# Side-chain replacements in an antibody Fv against glyoxalase

Target, a glyoxalase from Pseudomonadota: MDKMHHIAIEVKAIDEAINWYKKNTKCKVSYQDNTWAMIQYENISLALVLPGMHPPHIAFEKNNAEDYGELIPHRDGTASVYIKDPANNAVEILKKNFSNK

Starting Fv, numbered sequentially along each chain: VH: EVQLQESGPSLVKPSQTLSLTCSVTGDGGRRYAVSWIRKFPGNKLEYMGYINVDGQTYYHPSLKSRISITRDTSKNQYYLQLNSVTTEDTATYYCARSRGGYWGQGTSVTVSS VL: DIVLTQSPATLSVTPGDSVSLSCRASQSVRVFLHWYQQKSHESPRLLIKYASQSLSGIPSRFSGSGSGTDFTLSINSVETEDFGMYFCQQTGNKPFTFGGGTKLEIK

Folding the sequences together gives this model.
């Protein structure tokens, strides 16, 4: 079974959203800057993104992500491709393992 | 075994449209991202563009105004169209799947009046 | 555009020699650098992906290393079937680009 990595939702402001989720849920903020954030939960992460920076999306980890398209590198050493499902929801296919295996 | 095979004309006149087909077999009919690459005389390789599994495309900026990459999923075929060709488009054209893990044999295209 | 500079342009060796081929990027491509072999009258063949990942069906004498801007393809004990062109390709930034190639030829 594939692993879901995160859900990304659009928020109006990163600081305000972080405060709301920390107040209303038990979580750990694993990354934050002025343009996006990642909140860690027991079973999945929640990404917070600003309008126009990234579309809201769901992300799956797959070692064969290249089968879906050319990967775009991220700052954290991962790479992914964004595709659309039939209803135009953004889906990220994420590859984390680039080591020799 | 996965096989890709390019087909199309070997000679095209300047200002015409180059149309190539990439036929994919041995893959169980699954959809994959496919790229088009060309090799010019003198061993220079150029990445032309790709089509993702969902049909989204990317084109090299120098070709963006005259290139089209499409597919017919029922035939497991992928198409390259390059409009308004010049002699500088003379090259061997390849299709490739999954970051170049599988390449076609290539098809040589000469653009000449 | 990211320029990939391959050196040497030609490498003349005797079968059994071990060799290293260089690919240098004009700016960092992290590990998004891939190596291809192309023999006469054949299509390119992917040898190494993501700087150092081996692929099924590629002889173990081929290995890759590097990250950022400096990358190396190593061939331990060259065999007669290895002669041909070697290209690096980066996919760290669009547009994706190839190096100019290194010709590996018999001495």
């Amino acid at each position: 079974m594939d692993k879901m990595h995160h859900i990304a939702i659009e928020v109006k402001a990163i600081d305000e959203a972080i405060n709301w989720y920390k107040k209303n849920t038990k979580c750990k903020v694993s990354y934050q800057d002025n343009t996006w954030a990642m909140i860690q939960y027991e079973n999945i992460s929640l990404a917070l993104v600003l309008p126009g920076m990234h579309p809201p999306h769901i992300a799956f980890e797959k070692n064969n992500a290249e089968d879906y398209g050319e990967l775009i590198p991220h700052r954290d050493g991962t790479a992914s491709v964004y595709i659309k499902d039939p209803a135009n929801n953004a889906v990220e296919i994420l590859k984390k393992n680039f080591s020799n295996k | 075994e996965v096989q890709l095979q390019e087909s199309g004309p070997s000679l095209v006149k300047p200002s015409q449209t180059l149309s190539l087909t990439c036929s994919v077999t041995g893959d169980g009919g699954r959809r994959y991202a496919v790229s088009w690459i060309r090799k010019f005389p003198g061993n220079k390789l150029e990445y032309m563009g790709y089509i993702n599994v969902d049909g989204q495309t990317y084109y090299h900026p120098s070709l963006k105004s005259r290139i089209s990459i499409t597919r017919d999923t029922s035939k497991n075929q992928y198409y390259l169209q390059l409009n308004s060709v010049t002699t500088e488009d003379t090259a061997t054209y390849y299709c490739a799947r999954s970051r170049g893990g599988y390449w076609g044999q290539g098809t040589s295209v000469t653009v000449s009046s | 555009d990211i320029v990939l500079t391959q050196s040497p342009a030609t490498l003349s060796v005797t079968p059994g020699d071990s060799v290293s081929l260089s690919c240098r990027a004009s700016q960092s491509v992290r590990v998004f650098l891939h190596w291809y072999q192309q023999k006469s009258h054949e299509s390119p063949r992917l040898l190494i992906k993501y700087a150092s990942q081996s692929l099924s069906g590629i002889p173990s004498r081929f290995s890759g290393s590097g990250s950022g801007t400096d990358f190396t393809l190593s061939i331990n004990s060259v065999e007669t079937e290895d002669f041909g062109m070697y290209f690096c390709q980066q996919t760290g930034n669009k547009p994706f680009t190839f190096g100019g190639g290194t010709k590996l030829e018999i001495k």

All structures and binding outcomes described here were computed, and none was measured experimentally.

## 1. VH A33L and VL Y50L

VH Ala33, in CDR-H1, formed a backbone-to-backbone hydrogen bond with target Asp67 and lay against Tyr68 and Gly69. VL Tyr50, in CDR-L2, hydrogen-bonded to target Glu66 and contacted Lys95 and Phe98. With leucine at both positions, predicted affinity decreased, and the starting design was retained. The complex could not be modelled reliably, so the loss could not be traced to particular contacts or to either replacement.

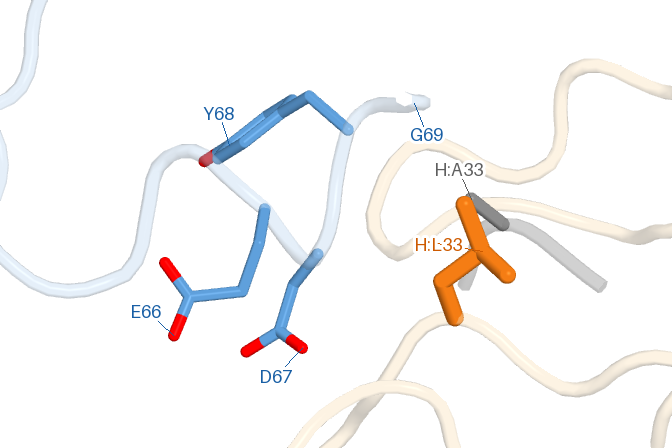
VH A33L beside target Glu66, Asp67, Tyr68 and Gly69, with the old side chain in gray, the new one in orange and target residues in blue. The close-ups each come from a single predicted structure, whose polar contacts are dashed; the description keeps to bonds found in a majority of the models.

## 2. VH D54I and VL F32M

VH Asp54, in CDR-H2, touched target Ile83 and hydrogen-bonded to the Lys84 backbone. VL Phe32, in CDR-L1, rested against target Pro73, Ala79 and Phe98. The variant was predicted to bind more tightly and became the best design so far.

The Fv shifted on the target. VH Ile54 grazed target Tyr68 and Ile83, and VL Met32 met Leu71 and Pro73. VH Val53 took over the backbone bond to target Asp67, while VH Asn52 bonded to the Tyr68 backbone. Both new side chains suited their nonpolar neighbours, but the benefit may have come from the overall repositioning.

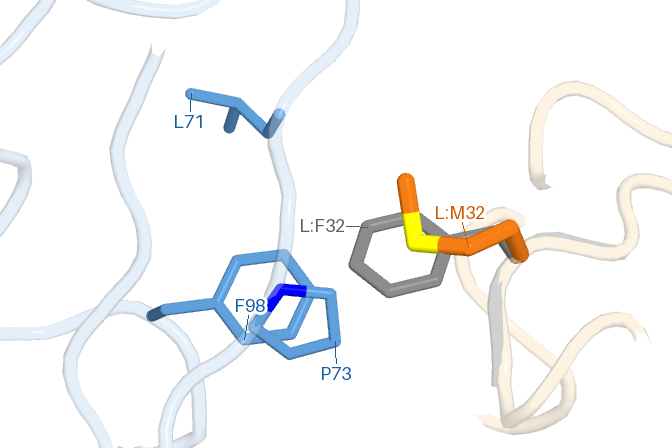
VL F32M near target Leu71, Pro73 and Phe98, with the old binder laid onto the new pose.

## 3. VL Y50F

In the shifted pose, VL Tyr50 contacted target Phe98. Removing its hydroxyl was predicted to be harmless but no improvement, and tyrosine stayed. Phenylalanine kept that contact and also reached target Leu71, suggesting that the aromatic ring sufficed in this arrangement.

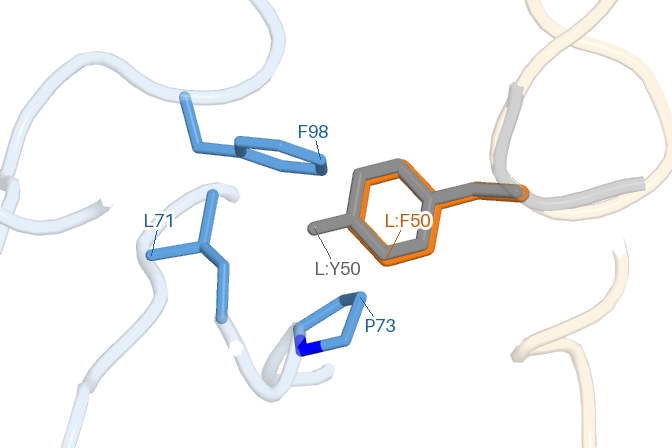
VL Y50F near target Leu71, Pro73 and Phe98, with the old binder laid onto the new pose.

## 4. VL N93D and VL F96Y

Both replacements lay in CDR-L3, where Asn93 had no lasting contact with the target and Phe96 leaned on target Glu70. Predicted affinity was essentially unchanged, and neither was kept. VL Asp93 remained out of contact and Tyr96 only brushed the glutamate, so the added charge and hydroxyl apparently found no useful partner.

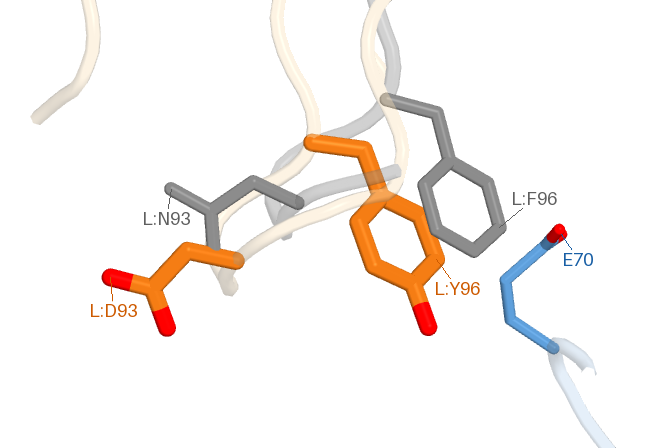
VL F96Y and N93D, shown with target Glu70.

## 5. VH A33M

VH Ala33 now touched only target Asp67. Replacing it with methionine increased predicted affinity, and this variant became the best design so far.

Met33 lay across target Asp67 and Gly69, and its backbone hydrogen-bonded to Asp67. VH Arg99 gained salt bridges to target Glu66 and Asp67, although VH Ser98 lost its bond to Asp67. A long, flexible, unbranched side chain probably covered the surface beside Gly69, which has no side chain of its own, better than alanine could.

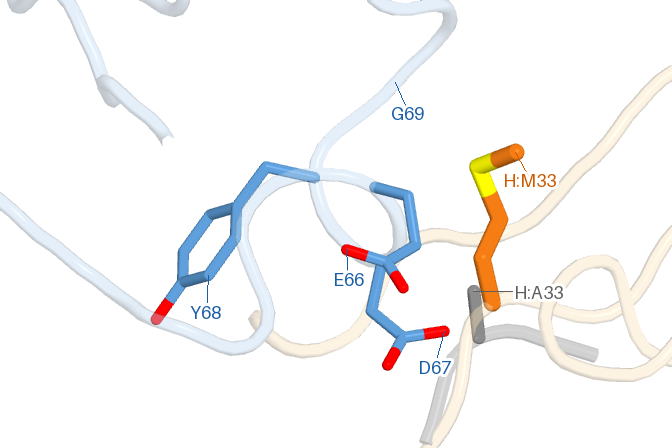
VH A33M beside target Glu66, Asp67, Tyr68 and Gly69.

## 6. VL N93Q

VL Asn93, which did not engage the target, was lengthened to glutamine. The variant was expected to be neither a stronger nor a weaker binder and was set aside. The extra methylene evidently left the amide still out of reach.

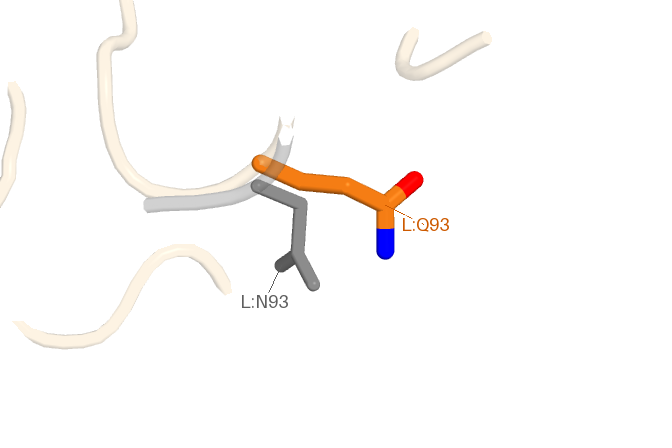
VL N93Q, with no target residue close enough to be drawn.

## 7. VH V34I

VH Val34 followed Met33 in CDR-H1 but had no persistent target contact. Isoleucine left predicted binding about the same and was not adopted. It also stayed clear of the target. VH Ser98 regained its bond to target Asp67 while VH Arg99 lost its salt bridge to Glu66, changes that may have offset each other.

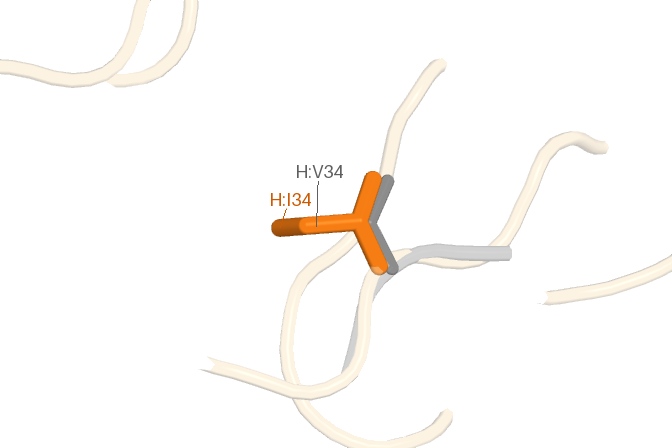
VH N-terminal-loop replacement V34I, with no target residue close enough to be drawn.

## 8. VH N52M

VH Asn52, in CDR-H2, sat against target Tyr68 and hydrogen-bonded to its backbone. Methionine here was predicted to be very harmful and was rejected. No dependable pose emerged. Because methionine is longer and cannot reproduce the amide's hydrogen bonding, the likely causes were a lost backbone anchor, crowding, or both.

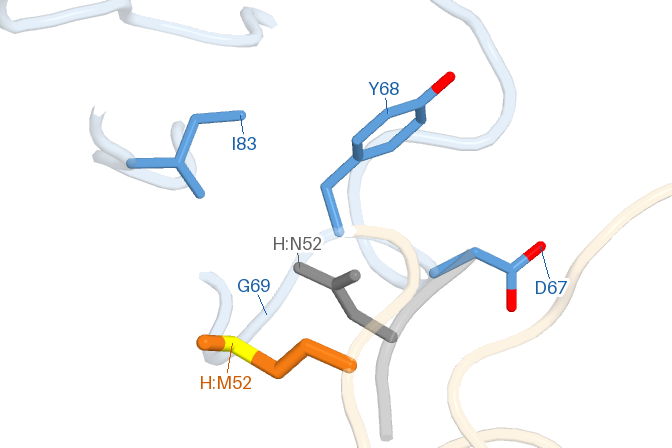
VH N52M near target Asp67, Tyr68, Gly69 and Ile83.

## 9. VH Y32F and VH I54D

VH Tyr32 contacted target Asp67, and VH Ile54, here returned to aspartate, contacted Tyr68. Predicted affinity fell sharply, so the best design so far stood.

VH Phe32 still touched target Asp67, but the Fv moved. VH Asp54 recovered its bond to the target Lys84 backbone, while VH Asn52 lost its bond to Tyr68. This partial return to the starting arrangement suggested that Ile54 helped maintain the shifted pose, although the effect of Y32F could not be separated.

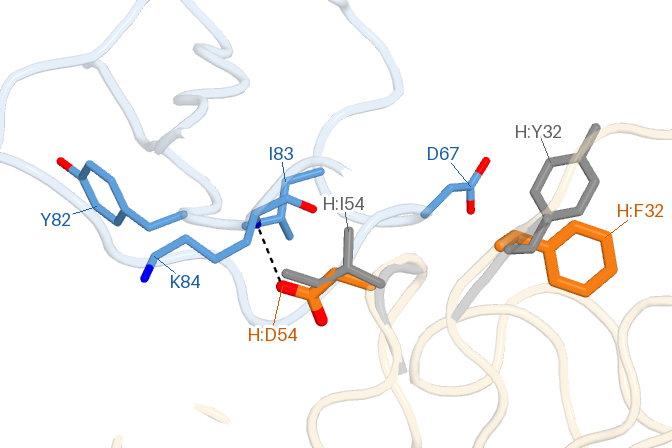
VH I54D and Y32F near target Asp67, Tyr82, Ile83 and Lys84, with the old binder laid onto the new pose.

## 10. VH R99Q and VL M32F

VH Arg99, in CDR-H3, touched target Asn64 and formed salt bridges with Glu66 and Asp67. VL Met32 lay along target Glu70, Ile72 and Pro73. The pair of replacements gave what was expected to be a much weaker binder, and both were discarded.

VH Gln99 touched target Glu66 and bonded to the Gly69 backbone but, being neutral, could form no salt bridge. VL Phe32 met target Leu71, Ile72 and Pro73, and VL Tyr50 lost the hydrogen bond it had acquired with Glu70. Removing a positive charge from an acidic patch plausibly mattered, though the rigid ring may also have contributed.

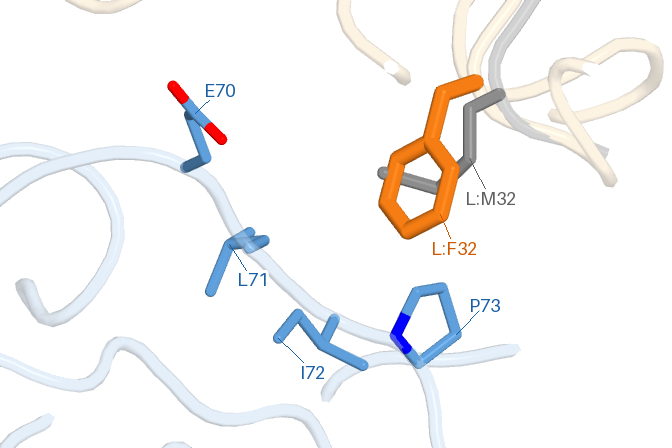
VL M32F beside target Glu70, Leu71, Ile72 and Pro73.

## 11. VH G100K

VH Gly100, in CDR-H3, made no regular contact with the target. With lysine in its place, the Fv was predicted to bind more tightly, making it the best design so far.

Lys100 formed a salt bridge with target Glu66, despite lying near the like-charged Lys95. VH Arg99 turned from target Glu66 to Glu70, and VH Arg97 paired with Asp67. The added charge appeared to let the loop spread its basic side chains across the acidic patch.

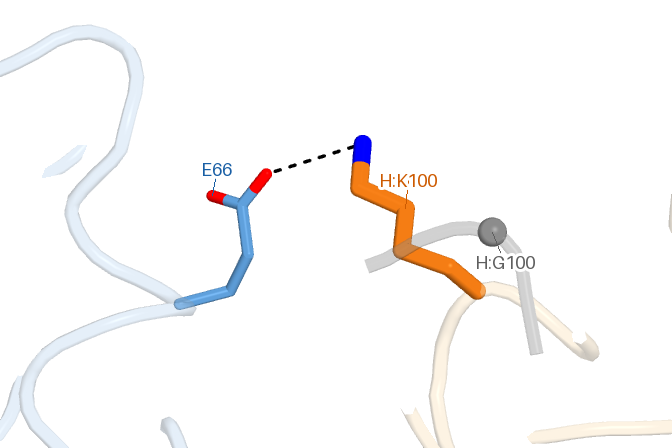
VH G100K beside target Glu66.

## 12. VH R97L and VL Y50G

VH Arg97 was paired with target Asp67. VL Tyr50 by now hydrogen-bonded to target Glu70 and the Leu71 backbone and rested on Pro73 and Phe98. Together, the replacements were predicted to be harmful, and they were not carried forward.

Neither new residue engaged the target. VH Lys100 gained a salt bridge to target Asp67, perhaps partly covering for the arginine, whereas nothing evidently replaced the tyrosine's ring and hydroxyl.

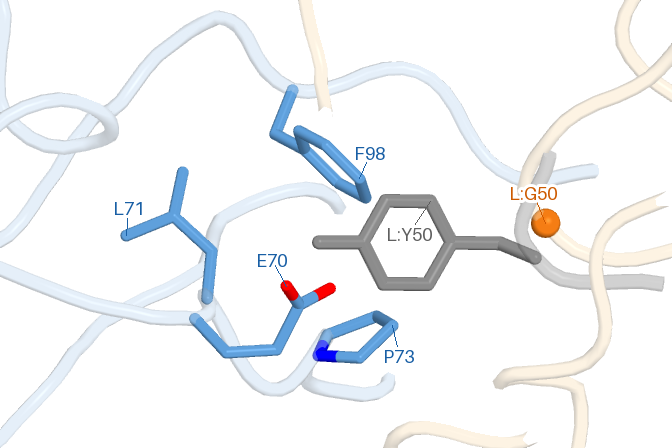
VL Y50G near target Glu70, Leu71, Pro73 and Phe98.

## 13. VL R30G

VL Arg30, in CDR-L1, touched target Ile72. Removing its side chain made little difference to predicted affinity, and arginine was retained. Glycine lost the contact, which had probably contributed little because isoleucine offers no partner for a charge.

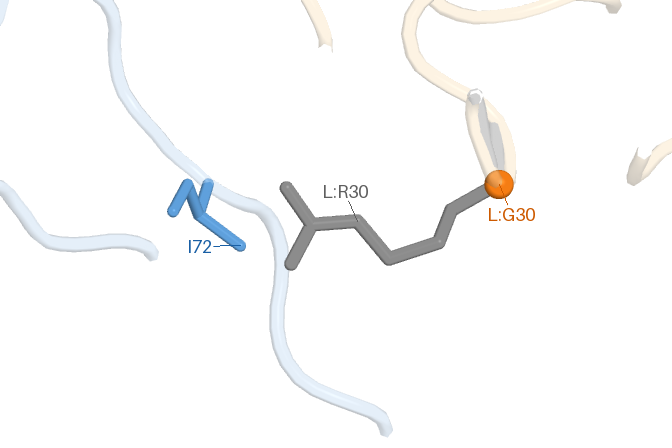
VL R30G near target Ile72.

## 14. VH M33Y and VH Q56M

VH Met33 covered target Asp67 and Gly69, while VH Gln56, in CDR-H2, hydrogen-bonded to the target Lys84 backbone. This variant was predicted to bind far more weakly and was dropped.

VH Tyr33 kept both neighbours and added a hydrogen bond to target Glu70, but the backbone bond to Asp67 disappeared. VH Met56 touched target Ile83 and lost the bond to Lys84. A bulky ring at position 33 or the missing amide at 56 could have been responsible, and the new contacts did not compensate.

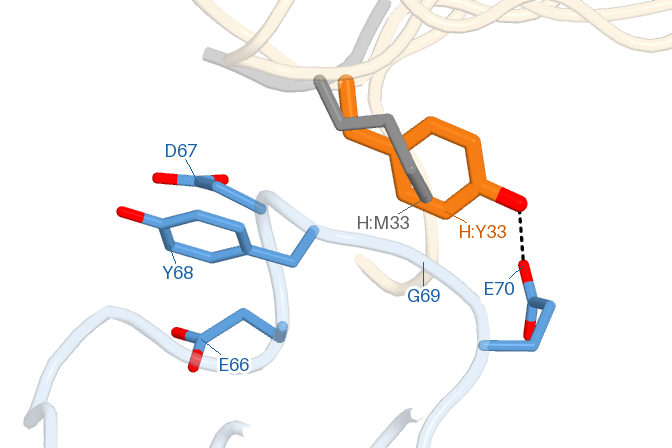
VH M33Y beside target Glu66, Asp67, Tyr68, Gly69 and Glu70.

## 15. VL M32I

VL Met32 lay against target Glu70 and Ile72. Isoleucine was predicted to be harmless, without any gain, so methionine remained. The new side chain contacted target Ile72 and Pro73, suggesting that this nonpolar patch accepted either medium-sized aliphatic residue.

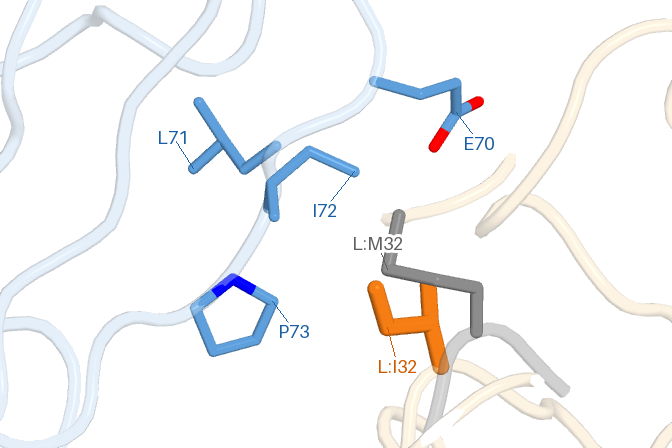
VL M32I beside target Glu70, Leu71, Ile72 and Pro73.

## 16. VH R97V

VH Arg97, the salt-bridge partner of target Asp67, was replaced on its own. Predicted affinity held roughly level, and valine was not kept. The bridge vanished, as did the bond from the VH Met33 backbone to Asp67, so neither appeared essential. This made Y50G the likelier cause of the decrease in variant 12, although leucine and valine need not behave alike.

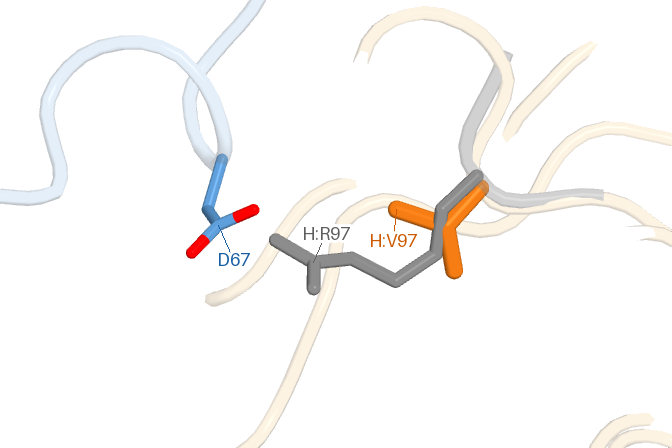
VH R97V near target Asp67.

## 17. VL S54E

VL Ser54, in CDR-L2, only skimmed target Lys101. With glutamate, the Fv was expected to bind about as well as before, and serine stayed. The new carboxylate formed no lasting pair with the lysine, possibly because that residue ends the target chain and is mobile.

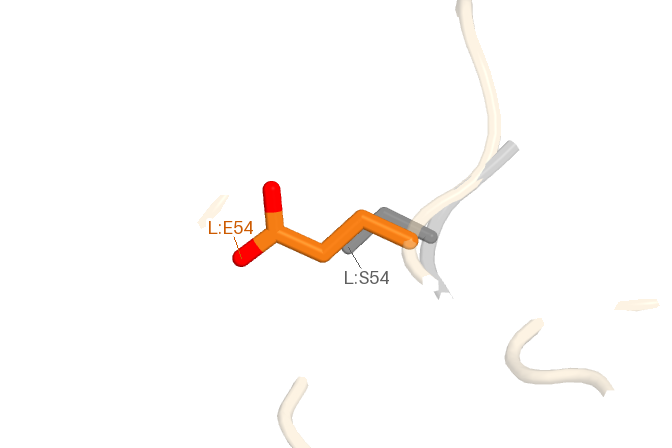
VL S54E, with no target residue close enough to be drawn.

## The final design and what the target favors

Variant 11 was the best design overall: VH: EVQLQESGPSLVKPSQTLSLTCSVTGDGGRRYMVSWIRKFPGNKLEYMGYINVIGQTYYHPSLKSRISITRDTSKNQYYLQLNSVTTEDTATYYCARSRKGYWGQGTSVTVSS VL: DIVLTQSPATLSVTPGDSVSLSCRASQSVRVMLHWYQQKSHESPRLLIKYASQSLSGIPSRFSGSGSGTDFTLSINSVETEDFGMYFCQQTGNKPFTFGGGTKLEIK

It carried VH A33M, D54I and G100K together with VL F32M. Its interface was modelled with confidence, and it was predicted to bind much more tightly than the starting Fv.

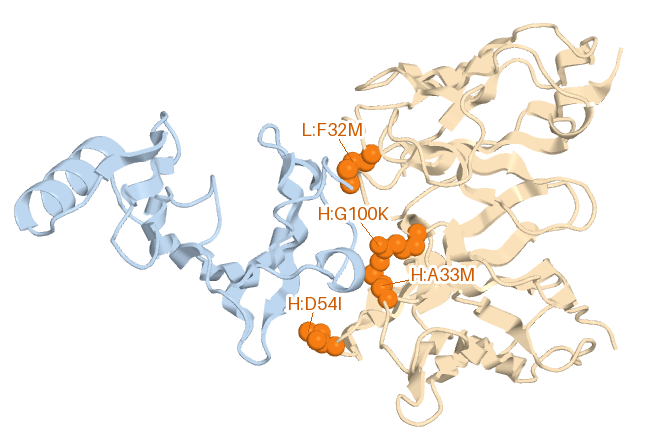
The final complex, with the target in pale blue, the binder in pale orange and side chains that differ from the start as orange spheres.

The predictions favored a binder centred on target Glu66 to Pro73. The acidic residues called for long, basic side chains, with VH Lys100 at Glu66 and VH Arg99 at Glu70, whereas VH Arg97 was replaceable. The surface at target Asp67 to Gly69 suited flexible methionine at VH 33, a small amide at VH 52, the backbone of VH Val53 and nonpolar isoleucine at VH 54. Target Ile72, Pro73 and Phe98 were best met by an aliphatic residue at VL 32 and an aromatic ring at VL 50, while VH Gln56 bonded to the Lys84 backbone.

The clearest change to avoid was methionine at VH 52. Leucine or tyrosine at VH 33, neutralizing VH 99, restoring aspartate at VH 54 or phenylalanine at VL 32, and removing the VL 50 ring or the VH 56 amide were also suspect, but each lowered predicted affinity only as part of a pair. The replacements tried at VH 34 and VL 30, 54, 93 and 96 offered no predicted gain.